# Shaping an antibody interface against ribosomal protein uL18

This site on large ribosomal subunit protein uL18 sets charged helices beside loops rich in polar groups. Water already satisfies much of that surface, so an antibody must compensate for the water it displaces while fitting an uneven shape.

Target sequence: MITKIDKNKVRKKRHARVRSKISGTESRPRLNVFRSNKNIYAQIIDDVNGVTLASASNLDKDFGSAESKVDAASKVGELVAKRASEKGITSVTFDRGGYLYHGRVKALAEAARENGLEF

Starting antibody Fv: VH: QVQLVQSGAEVKKPGSSVKVSCKASGYTSSKGAISWVRQAPGQGLEYLGIIILRFGIANYNEKFKGRVTITADKSTSTAYMELSSLRSEDTAVYYCARLIAIPGVEGVDRIVWGQGTMVTVSS VL: DVVMTQSPLSLPVTLGQPASISCRSSQSLLDSGGRNQLYWFQQRPGQSPRRLIYEVSNRDSGVPDRFSGSGSGTDFTLKISRVEAEDVGVYYCMQGITAIRTFGQGTKLEIK

Here is the predicted structure of the unmutated complex.
């Protein structure tokens, strides 16, 4: 009896455990990352007030194009950092969304930090 | 190799303005944020504000809002801090500082400081 | 504003003795990852400030292991196990939970 592992279900369970320990505030909101096979999303969330303060994805109308999934992730990181800074947000708590720190998640995070977001 | 080089010392009259520059050098010097901190003689450190160099977006300490203006010139990778309506209490060393993320390693950084700019406000 | 309060403000110490500096914040500095956004800086006479400790207890590169930090929430401590002559200067705690950072008043460490 072999049960097929649902990688998304495992990721969601791991993310739930991490999120129970991670809470963004208005003054230091949470930068959350979610990725699918084709797309990547970043949100900056005030968990106290239950609002999204800024967001970016490769599906945004003004995103343009990217050479690869990693390049798209880097551009999403850059874009969310810009949008955060326009709202006076420069310090965040990074939430990997249960993903490991490599590939697209790393590219997004490094681009966001390179463009002035501190975490 | 990012460096922060500040403009030289200044002597100013009360009621005037001072503009201190902070030039970031290195191939990525137009990215990141520059923070401004001051230290009056015999006093502690006091945060003035921060600017995101690439976007020119600044945030200010409420205490100084209205008197301090932080700007950036992307073509020269230079941040500026201008303090107006100077008083003798504004006599201080003004520092710029920048956090630099270490690539490839999550959550690791280092901090680079400018050399400081002494601003003296005297009658 | 997040208020940072240090004690003592003046700390005369005999060479080789331990030193301890307290820092209290007006609100919790704990972030979502279980890390407190509390930093320690050293300023030697005539020099720019230098970060010693990030996130409560992590020593920056080149910081001797005689420096250690501890605490959580709102109460934090910097310790020097054996004070050396080069440790003379002013020590500041700083909170990193808000975009506009705030510092403690400073603790001047002197050799008596």
């Amino acid at each position: 009896m072999i049960t097929k592992i649902d990688k998304n279900k495992v990721r969601k369970k791991r993310h739930a455990r991490v999120r129970s320990k991670i809470s963004g505030t208005e003054s230091r909101p949470r930068l959350n990352v979610f990725r699918s096979n084709k797309n990547i999303y970043a949100q900056i969330i005030d968990d106290v007030n239950g609002v999204t303060l800024a967001s970016a994805s490769n599906l945004d109308k003004d995103f343009g194009s990217a050479e690869s999934k990693v390049d798209a992730a880097s551009k999403v990181g850059e874009l969310v950092a810009k949008r955060a800074s326009e709202k006076g947000i420069t310090s965040v708590t990074f939430d990997r969304g249960g993903y490991l720190y490599h590939g697209r998640v790393k590219a997004l995070a490094e681009a966001a930090r390179e463009n002035g977001l501190e975490f | 190799q990012v460096q922060l080089v500040q403009s030289g010392a200044e002597v100013k009259k009360p009621g005037s303005s001072v503009k201190v520059s902070c030039k970031a050098s290195g191939y990525t010097s137009s990215k990141g944020a520059i923070s401004w901190v001051r230290q009056a003689p015999g006093q502690g450190l006091e945060y003035l504000g921060i600017i995101i160099l690439r976007f020119g977006i600044a945030n200010y300490n409420e205490k100084f809002k209205g008197r301090v203006t932080i700007t950036a010139d992307k073509s020269t990778s230079t941040a500026y801090m201008e303090l107006s309506s100077l008083r003798s209490e504004d006599t201080a060393v003004y520092y710029c500082a920048r956090l630099i993320a270490i690539p490839g390693v999550e959550g690791v950084d280092r901090i680079v400081w400018g050399q400081g700019t002494m601003v003296t406000v005297s009658s | 504003d997040v208020v940072m309060t240090q004690s003592p403000l003046s700390l005369p110490v005999t060479l080789g003795q331990p030193a301890s500096i307290s820092c209290r914040s007006s609100q919790s500095l704990l972030d979502s990852g279980g890390r407190n956004q509390l930093y320690w800086f050293q300023q030697r006479p005539g020099q720019s400030p230098r970060r010693l400790i990030y996130e409560v207890s992590n020593r920056d590169s080149g910081v001797p292991d005689r420096f250690s930090g501890s605490g959580s929430g709102t109460d934090f401590t910097l310790k020097i196990s054996r004070v050396e002559a080069e440790d003379v200067g002013v020590y500041y705690c700083m909170q990193g939970i808000t975009a506009i950072r705030t510092f403690g008043q400073g603790t001047k460490l002197e050799i008596k």

All structures and binding outcomes here are computational predictions, not measurements. Antibody residues are labelled VH or VL, and numbering runs sequentially along each chain. Each trial is compared with the reference, the best design so far, which is initially the starting Fv.

## Trial 1: VH R54->L

VH R54, in CDR-H2, lies against target E78 and forms a salt bridge with it. With leucine in its place, predicted affinity is lower, and arginine stays.

The variant has no reliable modelled pose. The likely cost is the lost charge pair, since leucine offers a carboxylate neither a positive charge nor a side-chain hydrogen bond.

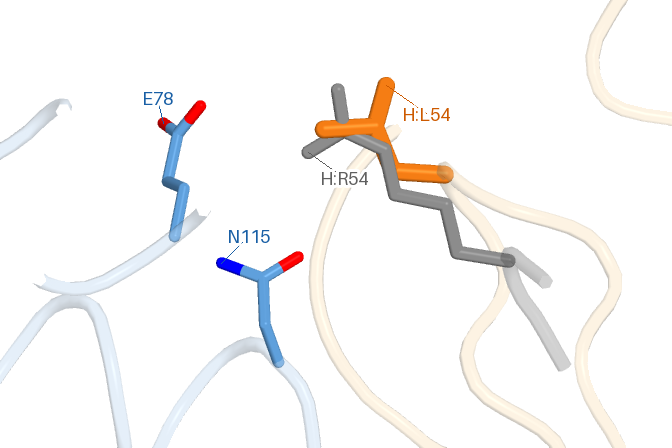
VH R54->L near target E78 and N115, with the old side chain in gray, the new one in orange and target residues in blue. Throughout, dashed lines are the polar contacts of just the one model drawn; the text counts only contacts that most of the models share.

## Trial 2: VH G107->H and VH V108->G

Both original CDR-H3 residues only graze target R113. Predicted affinity is higher with the two changes, and this variant becomes the reference.

VH H107 lightly touches target R113 and F119, while VH G108 makes no consistent contact. Elsewhere, VH I50 meets target T90, and the VH E106 backbone hydrogen-bonds to target R113. Moving the flexible glycine along by one position may help the loop settle, but neither change can be credited alone.

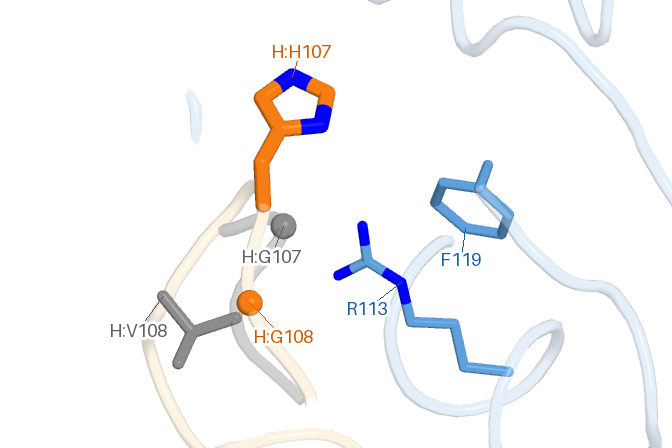
VH G107->H and VH V108->G with target R113 and F119.

## Trial 3: VH V105->Y

VH V105, in CDR-H3, hydrogen-bonds to target R113 through its backbone. Tyrosine leaves predicted affinity about the same, so the reference stands.

The backbone bond persists, as it can with many side chains. VH E106 gains contact with target F94 while VH I50 loses target T90, and the ring itself appears to add little.

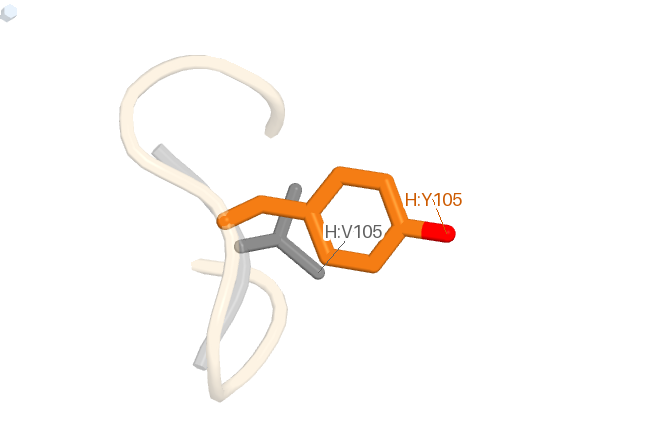
VH V105->Y, with no target residue close enough to draw.

## Trial 4: VH V105->S

The same valine, with its backbone bond to target R113, now gives way to a small polar residue. Predicted affinity is essentially unchanged, and valine is retained.

Serine keeps the bond, and the VH G108 backbone also reaches target R113. Tolerance of both serine and tyrosine suggests that side-chain size matters little in this reference.

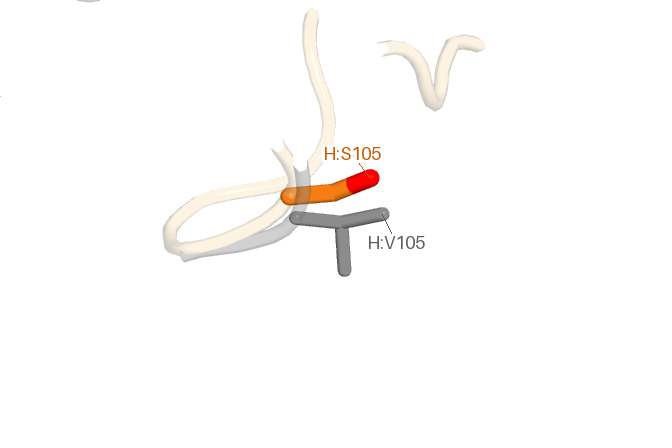
VH V105->S, with no target residue within drawing range.

## Trial 5: VH G32->N

In CDR-H1, VH G32 makes a backbone-to-backbone hydrogen bond with target E114. Predicted affinity is far lower with asparagine, and the change is dropped.

No dependable pose emerges. Glycine permits close approach and unusual backbone angles, so a side chain here may crowd the target helix or distort the loop.

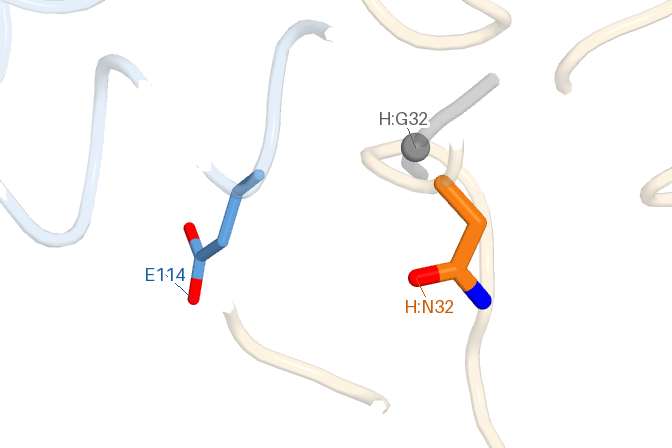
VH G32->N laid onto the reference pose, beside target E114.

## Trial 6: VL A99->S

VL A99, in CDR-L3, brushes the target loop residues S27, G88 and T90. Serine gives higher predicted affinity and is carried forward.

It rests against target T90, hydrogen-bonds to it, and bonds to the backbone of target T90 and S91. The added hydroxyl probably satisfies polar groups that a methyl cannot. Farther away, VH R98 gains a salt bridge with target E114, and VH I50 loses contact with target T90.

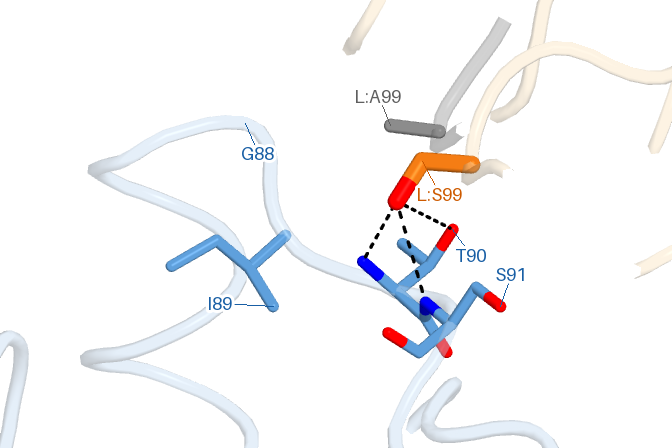
VL A99->S with target G88, I89, T90 and S91.

## Trial 7: VH P103->F and VH V105->P

In the current CDR-H3, VH P103 skims target E110, and VH V105 skims target Y101 and R113. Together the changes make predicted affinity far lower, and neither is kept.

VH F103 presses against target E110 and E114, and VH P105 against target Y101, but the pose shifts. Although some contacts form elsewhere, VH I52, N59 and R98 lose interactions with target N115, S85 and E114, respectively. Relocating a proline while adding a bulky ring may reshape the loop at the expense of the wider interface.

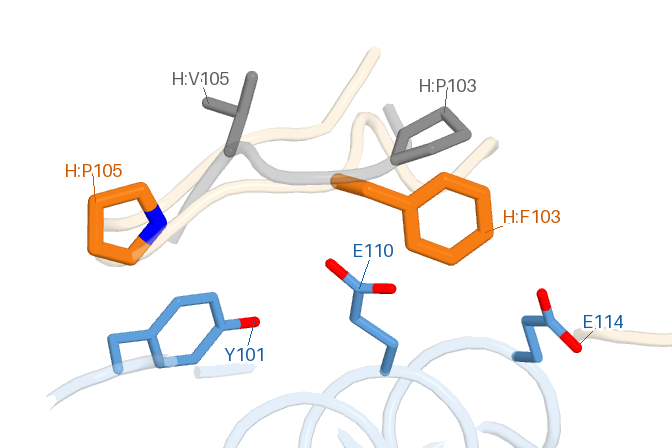
VH P103->F and VH V105->P with target Y101, E110 and E114.

## Trial 8: VH I52->T and VL T98->Q

VH I52, in CDR-H2, sits against target S85 and N115, while VL T98, in CDR-L3, has only glancing contact with target S27 and S91. Predicted affinity holds about level, leaving the reference in place.

VH T52 touches the same partners more loosely, and VL Q98 remains peripheral. The isoleucine packing may be dispensable, although the two changes could also offset each other.

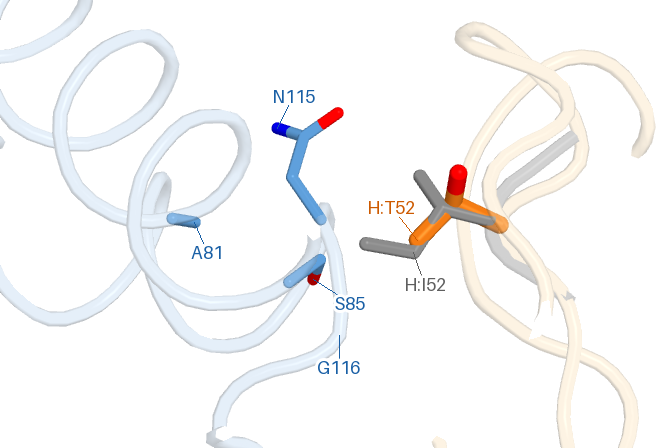
VH I52->T with target A81, S85, N115 and G116.

## Trial 9: VH A101->V

VH A101, in CDR-H3, rests on target R113. With valine, predicted affinity is higher, making this the new reference.

The branched side chain spans target E110, R113 and E114, probably filling space along the hydrocarbon stems of these charged helix residues. VH H107 also gains hydrogen bonds to target R113 and F119 and packs against the latter. Some contacts disappear, including the salt bridge between VH R98 and target E114.

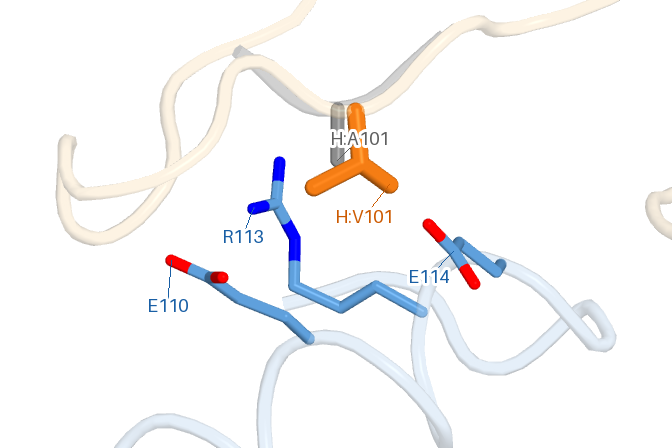
VH A101->V with target E110, R113 and E114.

## Trial 10: VH V105->T

VH V105 now lightly touches target Y101, E110 and R113, and threonine swaps one of its methyls for a hydroxyl. Predicted affinity comes out lower, so valine remains.

Threonine makes the same faint contacts. Other hydrogen bonds appear, but VH H107 loses its hold on target R113 and F119. That loss may contribute, yet the contacts do not explain why threonine is costly when serine and tyrosine are neutral in an earlier reference.

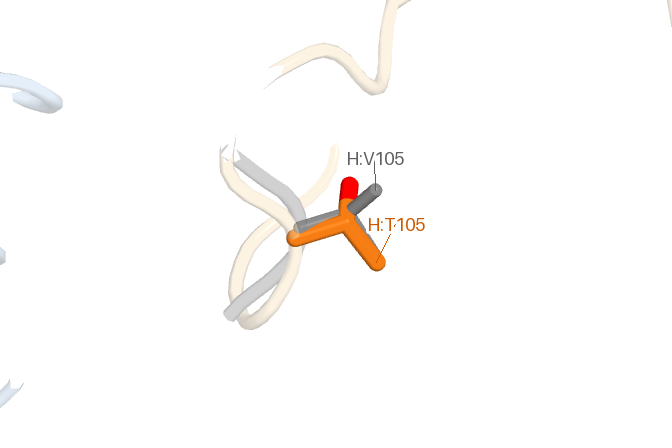
VH V105->T, with no target residue near enough to show.

## Trial 11: VH F55->L

The ring of VH F55, in CDR-H2, lies against target K82. Leucine brings far lower predicted affinity, and phenylalanine is retained.

The variant cannot be placed with confidence. Since leucine is also hydrophobic, the ring's size and flat face probably matter for covering the long lysine side chain.

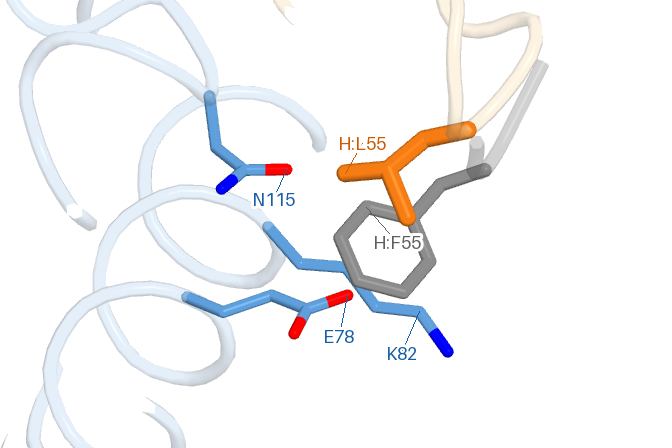
VH F55->L with target E78, K82 and N115.

## Trial 12: VL I97->Y and VL S99->H

In CDR-L3, VL I97 leans on target R28 and bonds through its backbone to target R28 and S91. VL S99 hydrogen-bonds to target T90 and S91. Predicted affinity is higher for the pair, and both enter the reference.

VL Y97 keeps the contacts with target R28. VL H99 hydrogen-bonds to the backbone of target E26, S27, T90 and S91, and nestles against target S27, P29, I89 and S91. VL T98 and R101 add bonds to target S91. Histidine's polar ring seems suited to bridging the two target loops, though its contribution cannot be separated from tyrosine's.

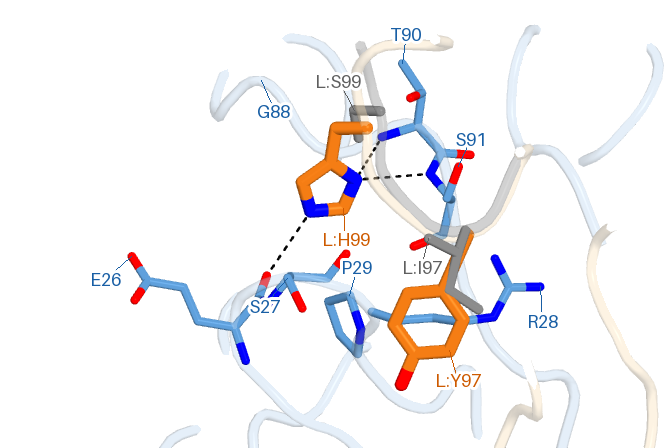
VL I97->Y and VL S99->H with target E26 through P29, G88, T90 and S91.

## Trial 13: VH E106->K

VH E106, in CDR-H3, contacts target R96 and Y101, forming a salt bridge with the arginine. Reversing the charge lowers predicted affinity, so glutamate stays.

Lysine merely brushes target R113 and F119, and hydrogen bonds from VH G32 and H107 are lost. Repulsion from target R96 plausibly turns the lysine away and unsettles the loop.

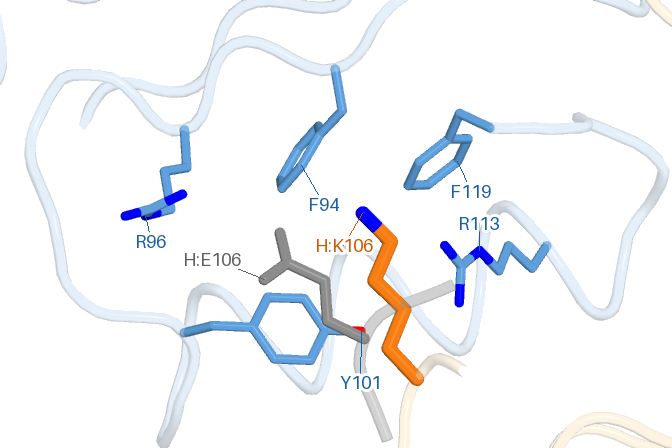
VH E106->K with target F94, R96, Y101, R113 and F119.

## Trial 14: VH I57->V

VH I57, in CDR-H2, lies across target K82, S85 and E86. Predicted affinity is about the same with valine, and the reference is unchanged.

Valine reaches the same helix residues, suggesting that isoleucine's extra carbon contributes little. The backbone bond to target E114 passes from VH G32 to VH A33.

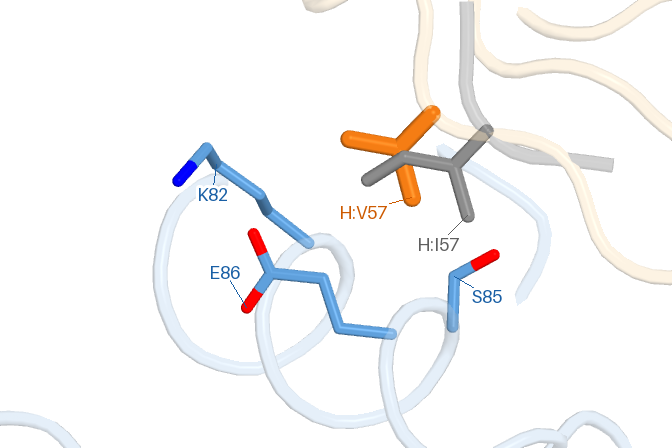
VH I57->V with target K82, S85 and E86.

## The resulting design

The best design carries VH A101->V, G107->H and V108->G, together with VL I97->Y and A99->H, the last by way of serine. Its predicted affinity is far higher than that of the starting Fv, and its interface is modelled with confidence.

Final sequence: VH: QVQLVQSGAEVKKPGSSVKVSCKASGYTSSKGAISWVRQAPGQGLEYLGIIILRFGIANYNEKFKGRVTITADKSTSTAYMELSSLRSEDTAVYYCARLIVIPGVEHGDRIVWGQGTMVTVSS VL: DVVMTQSPLSLPVTLGQPASISCRSSQSLLDSGGRNQLYWFQQRPGQSPRRLIYEVSNRDSGVPDRFSGSGSGTDFTLKISRVEAEDVGVYYCMQGYTHIRTFGQGTKLEIK

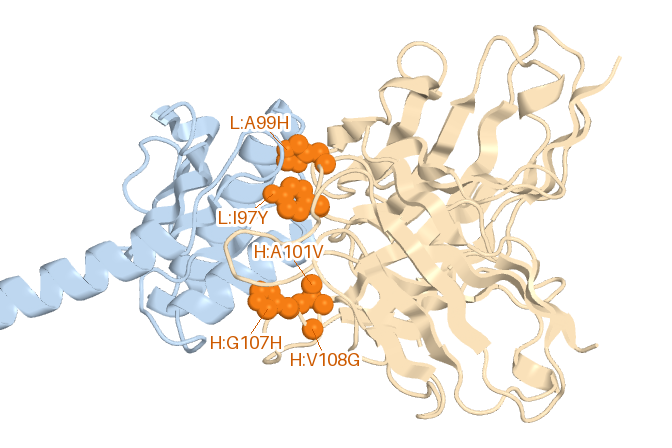
The final complex, with the target in pale blue, the antibody in pale orange and side chains that differ from the start as orange spheres.

## What this target wants from a binder

Along the target helices, the predictions favor matched charge and close fit: arginine at VH 54 for target E78, an aromatic ring at VH 55 for target K82, and glycine at VH 32 beside target E114. In CDR-H3, they favor a compact valine at VH 101, an acid at VH 106 facing target R96, and histidine and glycine together at VH 107 and 108.

At the target loops, they favor a side chain at VL 99 that can hydrogen-bond to exposed backbone. The best combination tried is histidine there with tyrosine at VL 97, against target R28.

The predictions argue against breaking either tested salt bridge, enlarging VH G32, trading the VH F55 ring for leucine, or combining VH P103->F with V105->P. VH 57 accepts a smaller branched residue. VH 105 gains nothing from the replacements tried and fares worse with threonine, so even a position with little contact needs checking in the design at hand.